Researcher: A methionine on a target loop lies against both CDR2 and CDR3 of this nanobody. The target is a VapC family toxin from a type II toxin-antitoxin system in Acidobacteriota.

Target: MAAIDTNVLVRLVTRDDAAQAEKADVFVTKHQPVLVTQLSVLELVWVLMSSYGMGKAKVIQVVRALLEMAELDLERPALLEAALETWEGAKADFADCFILETVKAASETPLGAFDATLAKLEGCKRL

Starting nanobody: QVQLQESGGGLVQAGGSLRLSCAASGRTSGLKNLGWFRQAPGKEREFVAAVLLPFDTPYNADSVKGRFTISRDNAKNTVSLQMNSLKPEDTAVYYCAAPRSLSFSVGSIDYWGQGTQVTVSS

Here is the predicted structure of the unmutated complex.
Amino acid sequence: MAAIDTNVLVRLVTRDDAAQAEKADVFVTKHQPVLVTQLSVLELVWVLMSSYGMGKAKVIQVVRALLEMAELDLERPALLEAALETWEGAKADFADCFILETVKAASETPLGAFDATLAKLEGCKRL
Amino acid sequence: QVQLQESGGGLVQAGGSLRLSCAASGRTSGLKNLGWFRQAPGKEREFVAAVLLPFDTPYNADSVKGRFTISRDNAKNTVSLQMNSLKPEDTAVYYCAAPRSLSFSVGSIDYWGQGTQVTVSS
């Protein structure tokens, strides 16, 4: 099984470099399903929001579309779905929601948090 | 099978605008890309614009960036190409195209429309 990094994933999604997007398409098609790690998804979300100015709703739509693509094998998809659901309803950023859902999946709540927006979420304890 | 039907071609003066539409019908579930190529007389078909359907991502060839805008209507399985600031070099037959894969190169296209003529006069 092959894998792709965040930059390849960005080209696939944004198509902002046509030549690199084509190379990504060919690689993913040939080696499907290709692994996409949790870290690459986390970095993708940050890049789409900070570098591409995508709104939260659009980024959630993109990640859900990635989860449905047979060409891609996203690591721990149930955890990712849970993080998206939590993030959709929260003011905390995606990374915080992902950390929280990771802690919940390990049965290690509460997650201690200084930040007020994260601390309001179920499973957190404000410090 | 997928059938692609173009509409909206015609004659326009330089600097003008046209809007092309392509409707996809048949077994359209599973299409990954839908978009446009063009072919000027004596030239090879070249990529113009497409929408990557899973992410609803429009993208364009460099030669038309800023002038052409592709958009999608998911409810109708339709893509439209708004062509502004048209130049005589945009004169071509415009083909709607769809691959079965993510790739949107000429060799990867599985379904072609019949084409619609766009003519831009000086």

Numbering is sequential along each chain, with no antibody scheme. How do they meet?

Modeller: Every structure and binding effect here is computed, not measured. That methionine, the target's M69, touches the binder's P54, F55 and L102. The binder's T57 hydrogen-bonds to the backbone of target V13 and rests against T14 and R15. Each round is compared with the working design, the best so far.

Researcher: Would the S101R variant outcompete the starting design?

Modeller: No, it is predicted to lose badly. S101, in CDR3, only grazes the target's T29, and with arginine no reliable pose emerges. A long, charged side chain may not fit there.

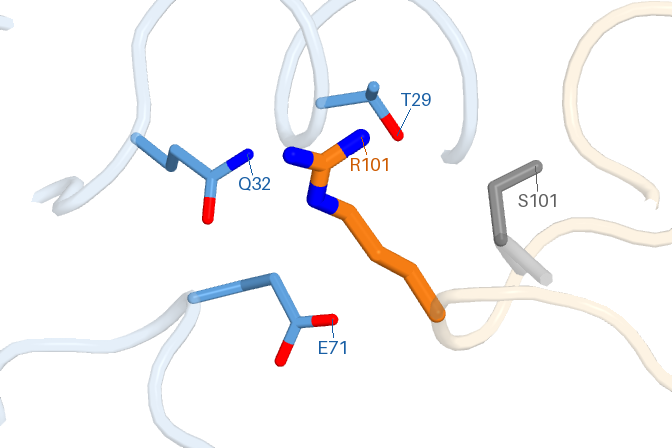
S101R near target T29, Q32 and E71, with the old side chain gray, the new one orange and target residues blue. The close-ups each come from a single predicted structure, whose polar contacts are dashed; the discussion ignores those that don't recur across predictions.

Researcher: Would you expect F104N to loosen the hold?

Modeller: Yes, sharply, in the prediction. F104 merely brushes the target's E22 and D25, yet asparagine leaves the placement uncertain. Such light contacts don't explain that; perhaps the ring supports CDR3's shape.

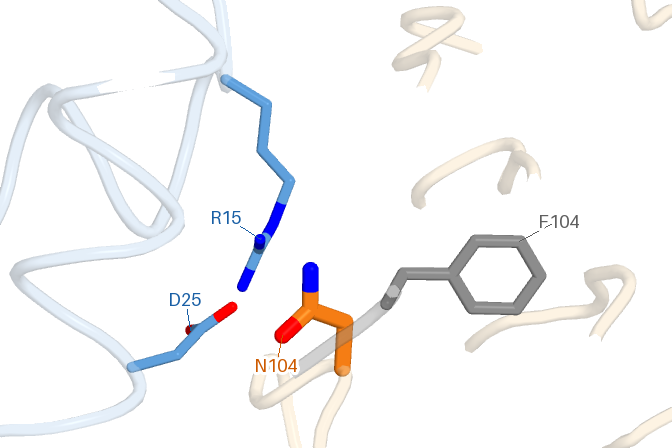
F104N with target R15 and D25.

Researcher: Does F55T leave binding unchanged?

Modeller: No, predicted binding drops steeply. F55, in CDR2, nestles among the target's V13, V62, A65, L66 and M69, with a backbone hydrogen bond to K58. Threonine gives no dependable pose, and is probably too small and polar for this hydrophobic pocket.

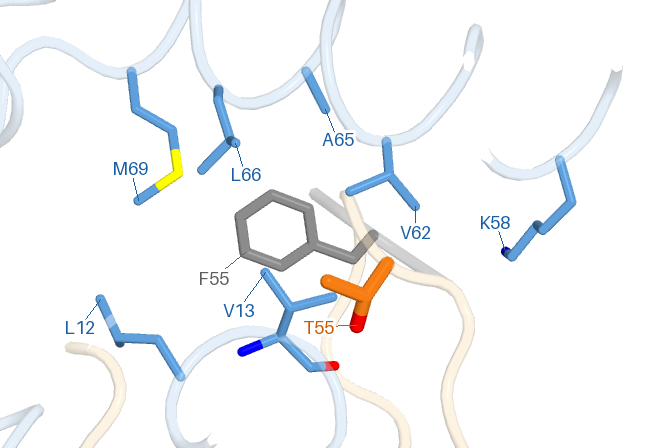
F55T laid onto the earlier pose, with target V13, V62, L66 and M69.

Researcher: What's the binding verdict on L52S?

Modeller: Favorable: stronger predicted binding. Leucine in CDR2 leans on the target's R15, while serine only skims R15 and L12. The binder's F55 now reaches L12 too, so the smaller neighbor may let the ring settle deeper. L52S enters the working design.

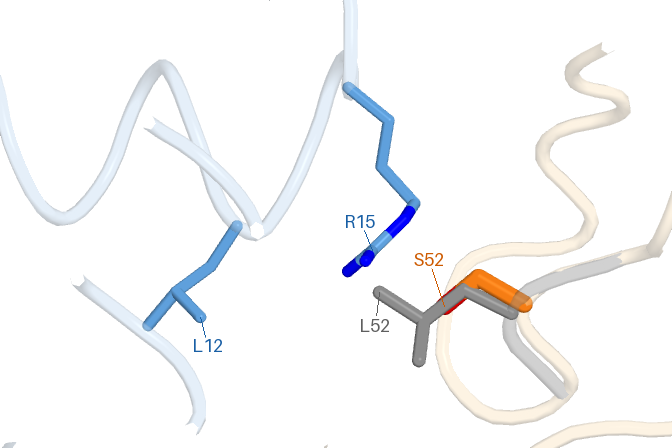
L52S with target L12 and R15.

Researcher: Evaluate F55Y: better binder, worse or equivalent?

Modeller: A much worse binder, as modelled. Phenylalanine fills the pocket, whereas tyrosine yields no trustworthy pose. Its added hydroxyl is probably hard to accommodate among nonpolar side chains.

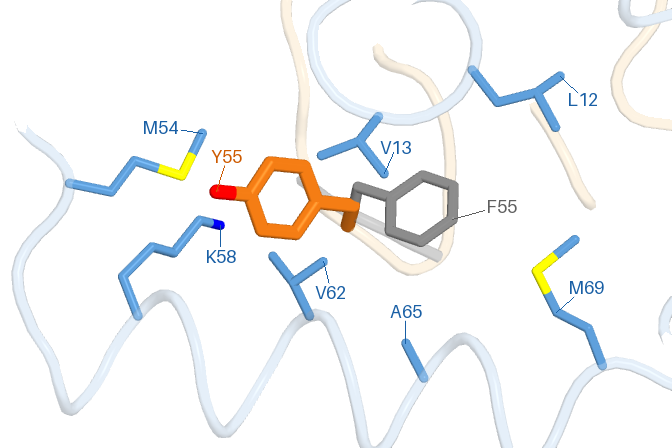
F55Y laid onto the earlier pose, with target L12, V13, V62 and M69.

Researcher: Does S105T improve binding?

Modeller: No, predicted binding is neither better nor worse. Both side chains lightly touch the target's E22 from CDR3. The binder's S103 loses its hydrogen bond to E22 at no evident cost. Serine stays.

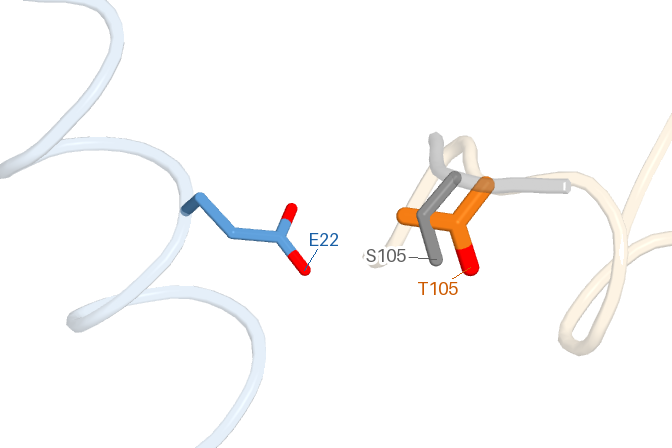
S105T with target E22.

Researcher: Would K32R outcompete the working design?

Modeller: Yes, the prediction says it would. Lysine in CDR1 forms a salt bridge with the target's E71. Arginine keeps it and also lies against E71, plausibly helped by its broad, flat guanidinium group. The binder's P54 picks up contact with M69, while S103 loses its bond to E22. K32R is carried forward.

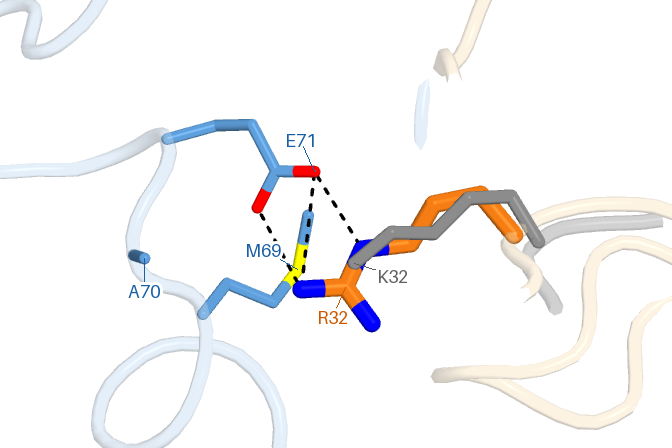
K32R with target M69, A70 and E71.

Researcher: Would you expect F55W to loosen the hold?

Modeller: Yes, the computed hold is far looser. Phenylalanine's close fit gives way to an unresolved pose. Tryptophan is aromatic too, but its double ring probably exceeds the available space.

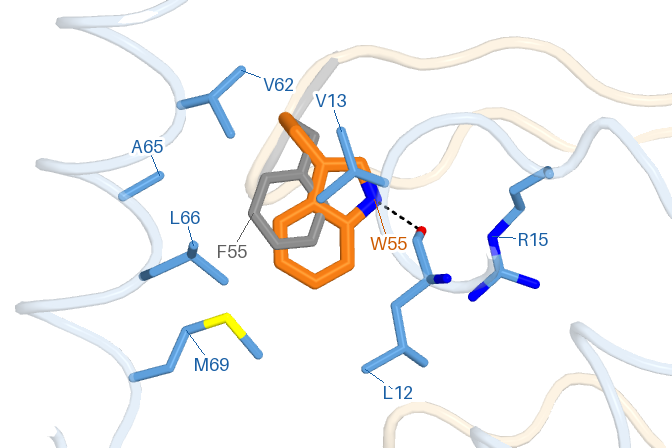
F55W with target L12, V13, V62, L66 and M69.

Researcher: Does R100Y leave binding unchanged?

Modeller: No, predicted binding rises greatly. Arginine at this CDR3 position has no lasting contact with the target, and tyrosine only grazes E71. That cannot account for the gain; the ring might steady the loop. R100Y joins the working design.

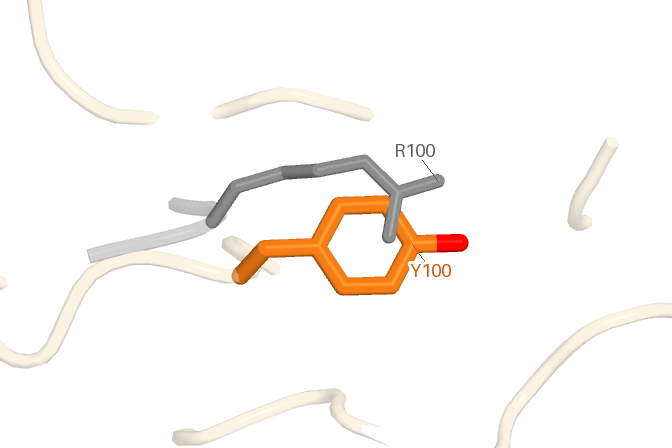
R100Y, with no target residue close enough to draw.

Researcher: What's the verdict on G107D?

Modeller: Indifferent: no real predicted change. Neither residue keeps contact with the target, so this part of CDR3 seems able to take a charge without benefiting. Glycine stays.

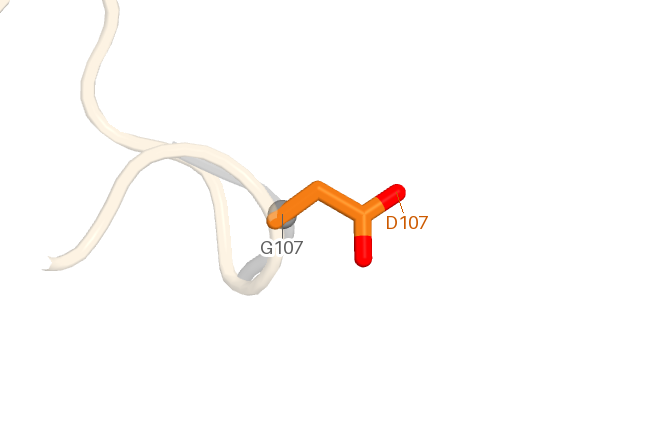
G107D, with no target residue close enough to draw.

Researcher: Is L102T better, worse or equivalent?

Modeller: Equivalent, in the prediction. Leucine in CDR3 rests against the target's D25, V28, M69 and E71. Threonine trades that for a hydrogen bond to D25, while the binder's R32 gains contact with M69 and S103 with D25. These may offset the loss. Leucine stays.

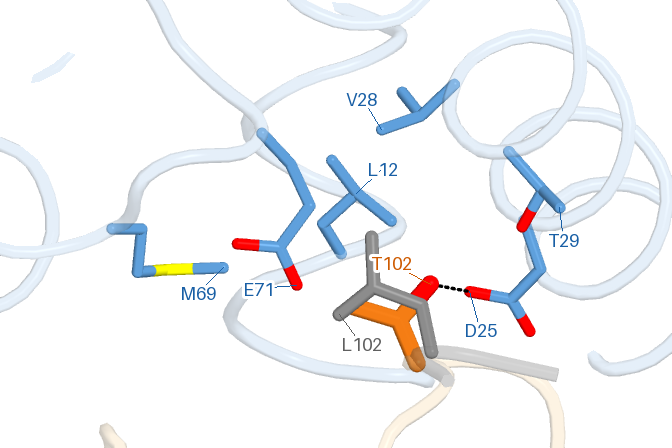
L102T with target D25, V28, M69 and E71.

Researcher: Is F55I an improvement?

Modeller: No, a large predicted regression. Isoleucine still touches the target's V13, L66 and M69, but loses L12, V62, A65 and the backbone bond to K58. Being hydrophobic is apparently insufficient without phenylalanine's reach and flat shape.

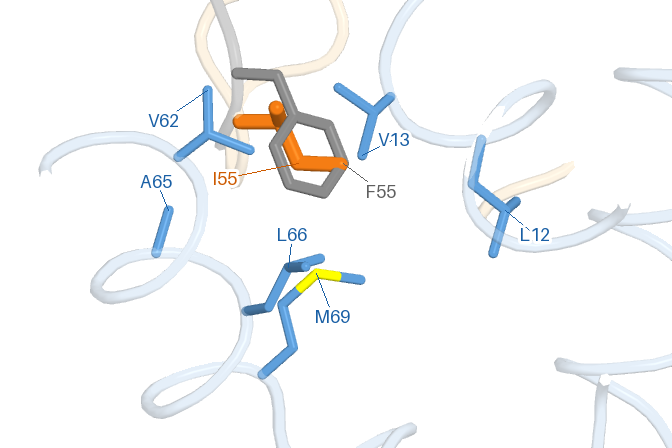
F55I with target L12, V13, V62, A65, L66 and M69.

Researcher: Would L102Y outcompete the working design?

Modeller: No, it is expected to lose heavily. Leucine fits against the target's V28 and M69, but with tyrosine the complex has no convincing arrangement. Since the smaller threonine is tolerated, bulk is the likely problem.

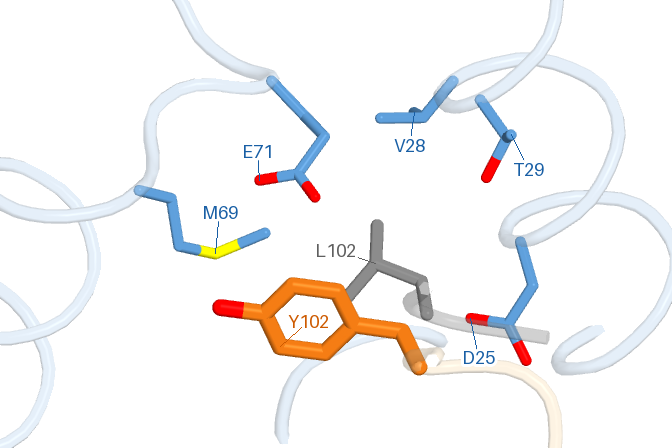
L102Y with target D25, V28, T29 and M69.

Researcher: Would you expect Y100L to loosen the hold?

Modeller: Yes, the modelled hold loosens. Tyrosine's faint contact with the target's E71 disappears, and the binder's L102 comes away from M69. Leucine is uncharged too, so tyrosine seems to offer more than removal of arginine's charge, possibly support for CDR3.

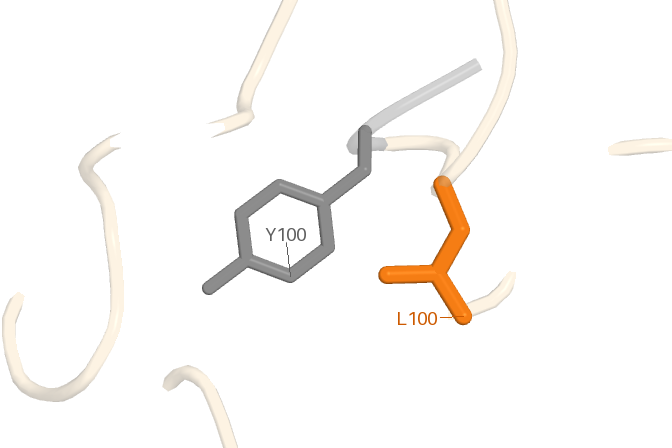
Y100L, with no target residue close enough to draw.

Researcher: Does S103L leave binding unchanged?

Modeller: No, predicted binding falls a long way. Serine in CDR3 skims the target's D25, V26 and T29, and leucine leaves the pose in doubt. There may be too little room beside that helix for a projecting side chain.

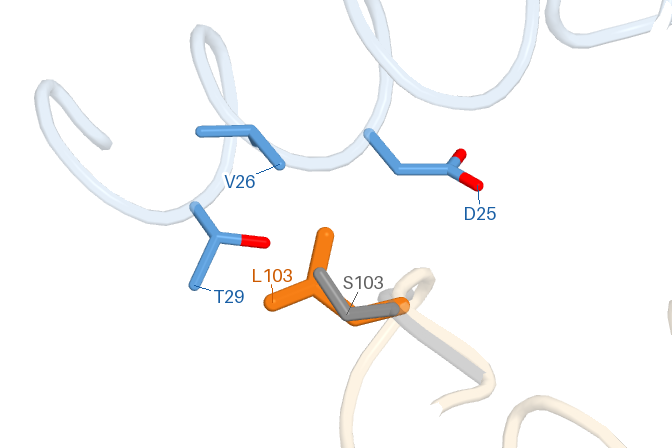
S103L laid onto the earlier pose, with target D25, V26 and T29.

Researcher: What's the verdict on Y59E?

Modeller: Unfavorable: much weaker predicted binding. Y59, in CDR2, lies against the target's R15. Glutamate could in principle pair with arginine, yet no credible pose results. R15 may prefer an aromatic face, as in a cation-pi interaction.

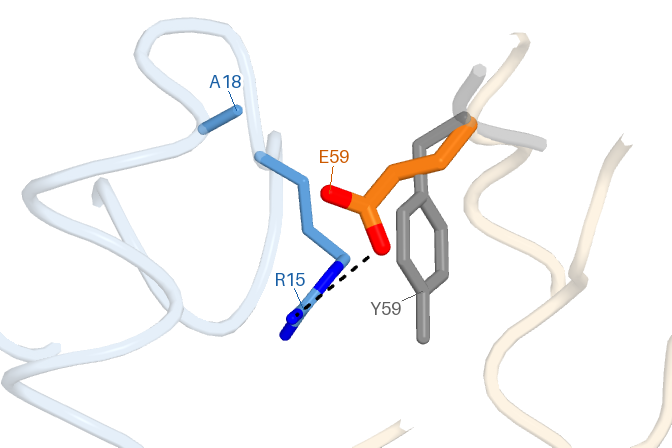
Y59E with target R15 and A18.

Researcher: Evaluate Y59K: better, worse or equivalent?

Modeller: Far worse, as computed. Lysine replaces the ring with a positive charge close to the target's positive R15, and added contact between the binder's R32 and E71 doesn't compensate. With either charge faring poorly, losing the ring is the likely shared cause.

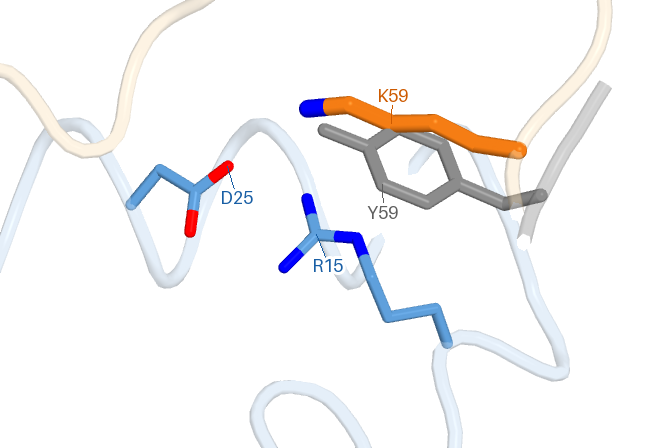
Y59K with target R15 and D25.

Researcher: Does S103P represent an improvement?

Modeller: Yes, a predicted improvement. Where serine only brushes the target's D25, V26 and T29, proline sits snugly against them. Its compact ring may fill a shallow space that leucine overfills, and may stiffen CDR3. S103P is kept.

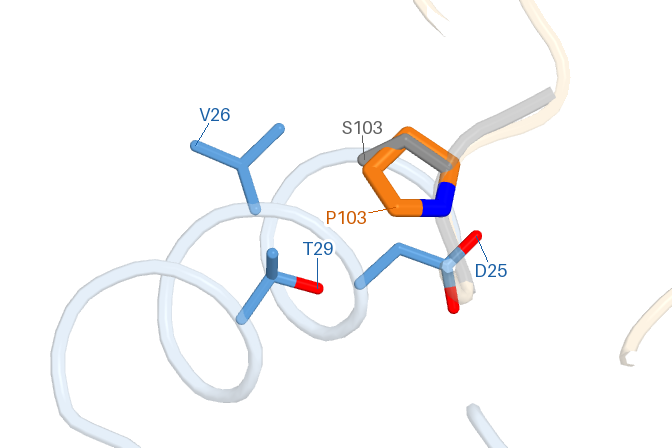
S103P with target D25, V26 and T29.

Researcher: Which design comes out best overall?

Modeller: K32R/L52S/R100Y/S103P, predicted to bind far better than the start, with a confidently modelled interface.

Final nanobody: QVQLQESGGGLVQAGGSLRLSCAASGRTSGLRNLGWFRQAPGKEREFVAAVSLPFDTPYNADSVKGRFTISRDNAKNTVSLQMNSLKPEDTAVYYCAAPYSLPFSVGSIDYWGQGTQVTVSS

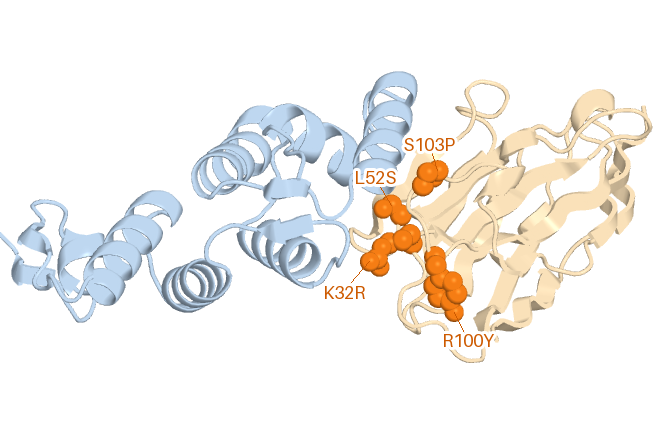
The final complex, with the target pale blue, the binder pale orange and the changed side chains as orange spheres.

Researcher: What does this target want from a binder?

Modeller: The predictions favor phenylalanine at binder position 55, filling the pocket of target L12, V13, V62, A65, L66 and M69. Smaller, larger and more polar replacements all fare much worse. Nearby, they favor a small serine at 52 and tyrosine at 59 against the target's R15, with the binder's P54 and T57 keeping their contacts. Arginine at 32 suits the target's E71.

In CDR3, they favor leucine or threonine at 102, compact proline at 103, and tyrosine at 100 and phenylalanine at 104, although direct contacts explain little about those aromatic residues. The changes tried at 105 and 107 make little difference. The predictions argue against a charge at 59 and against bulky replacements at 101, 102 and 103.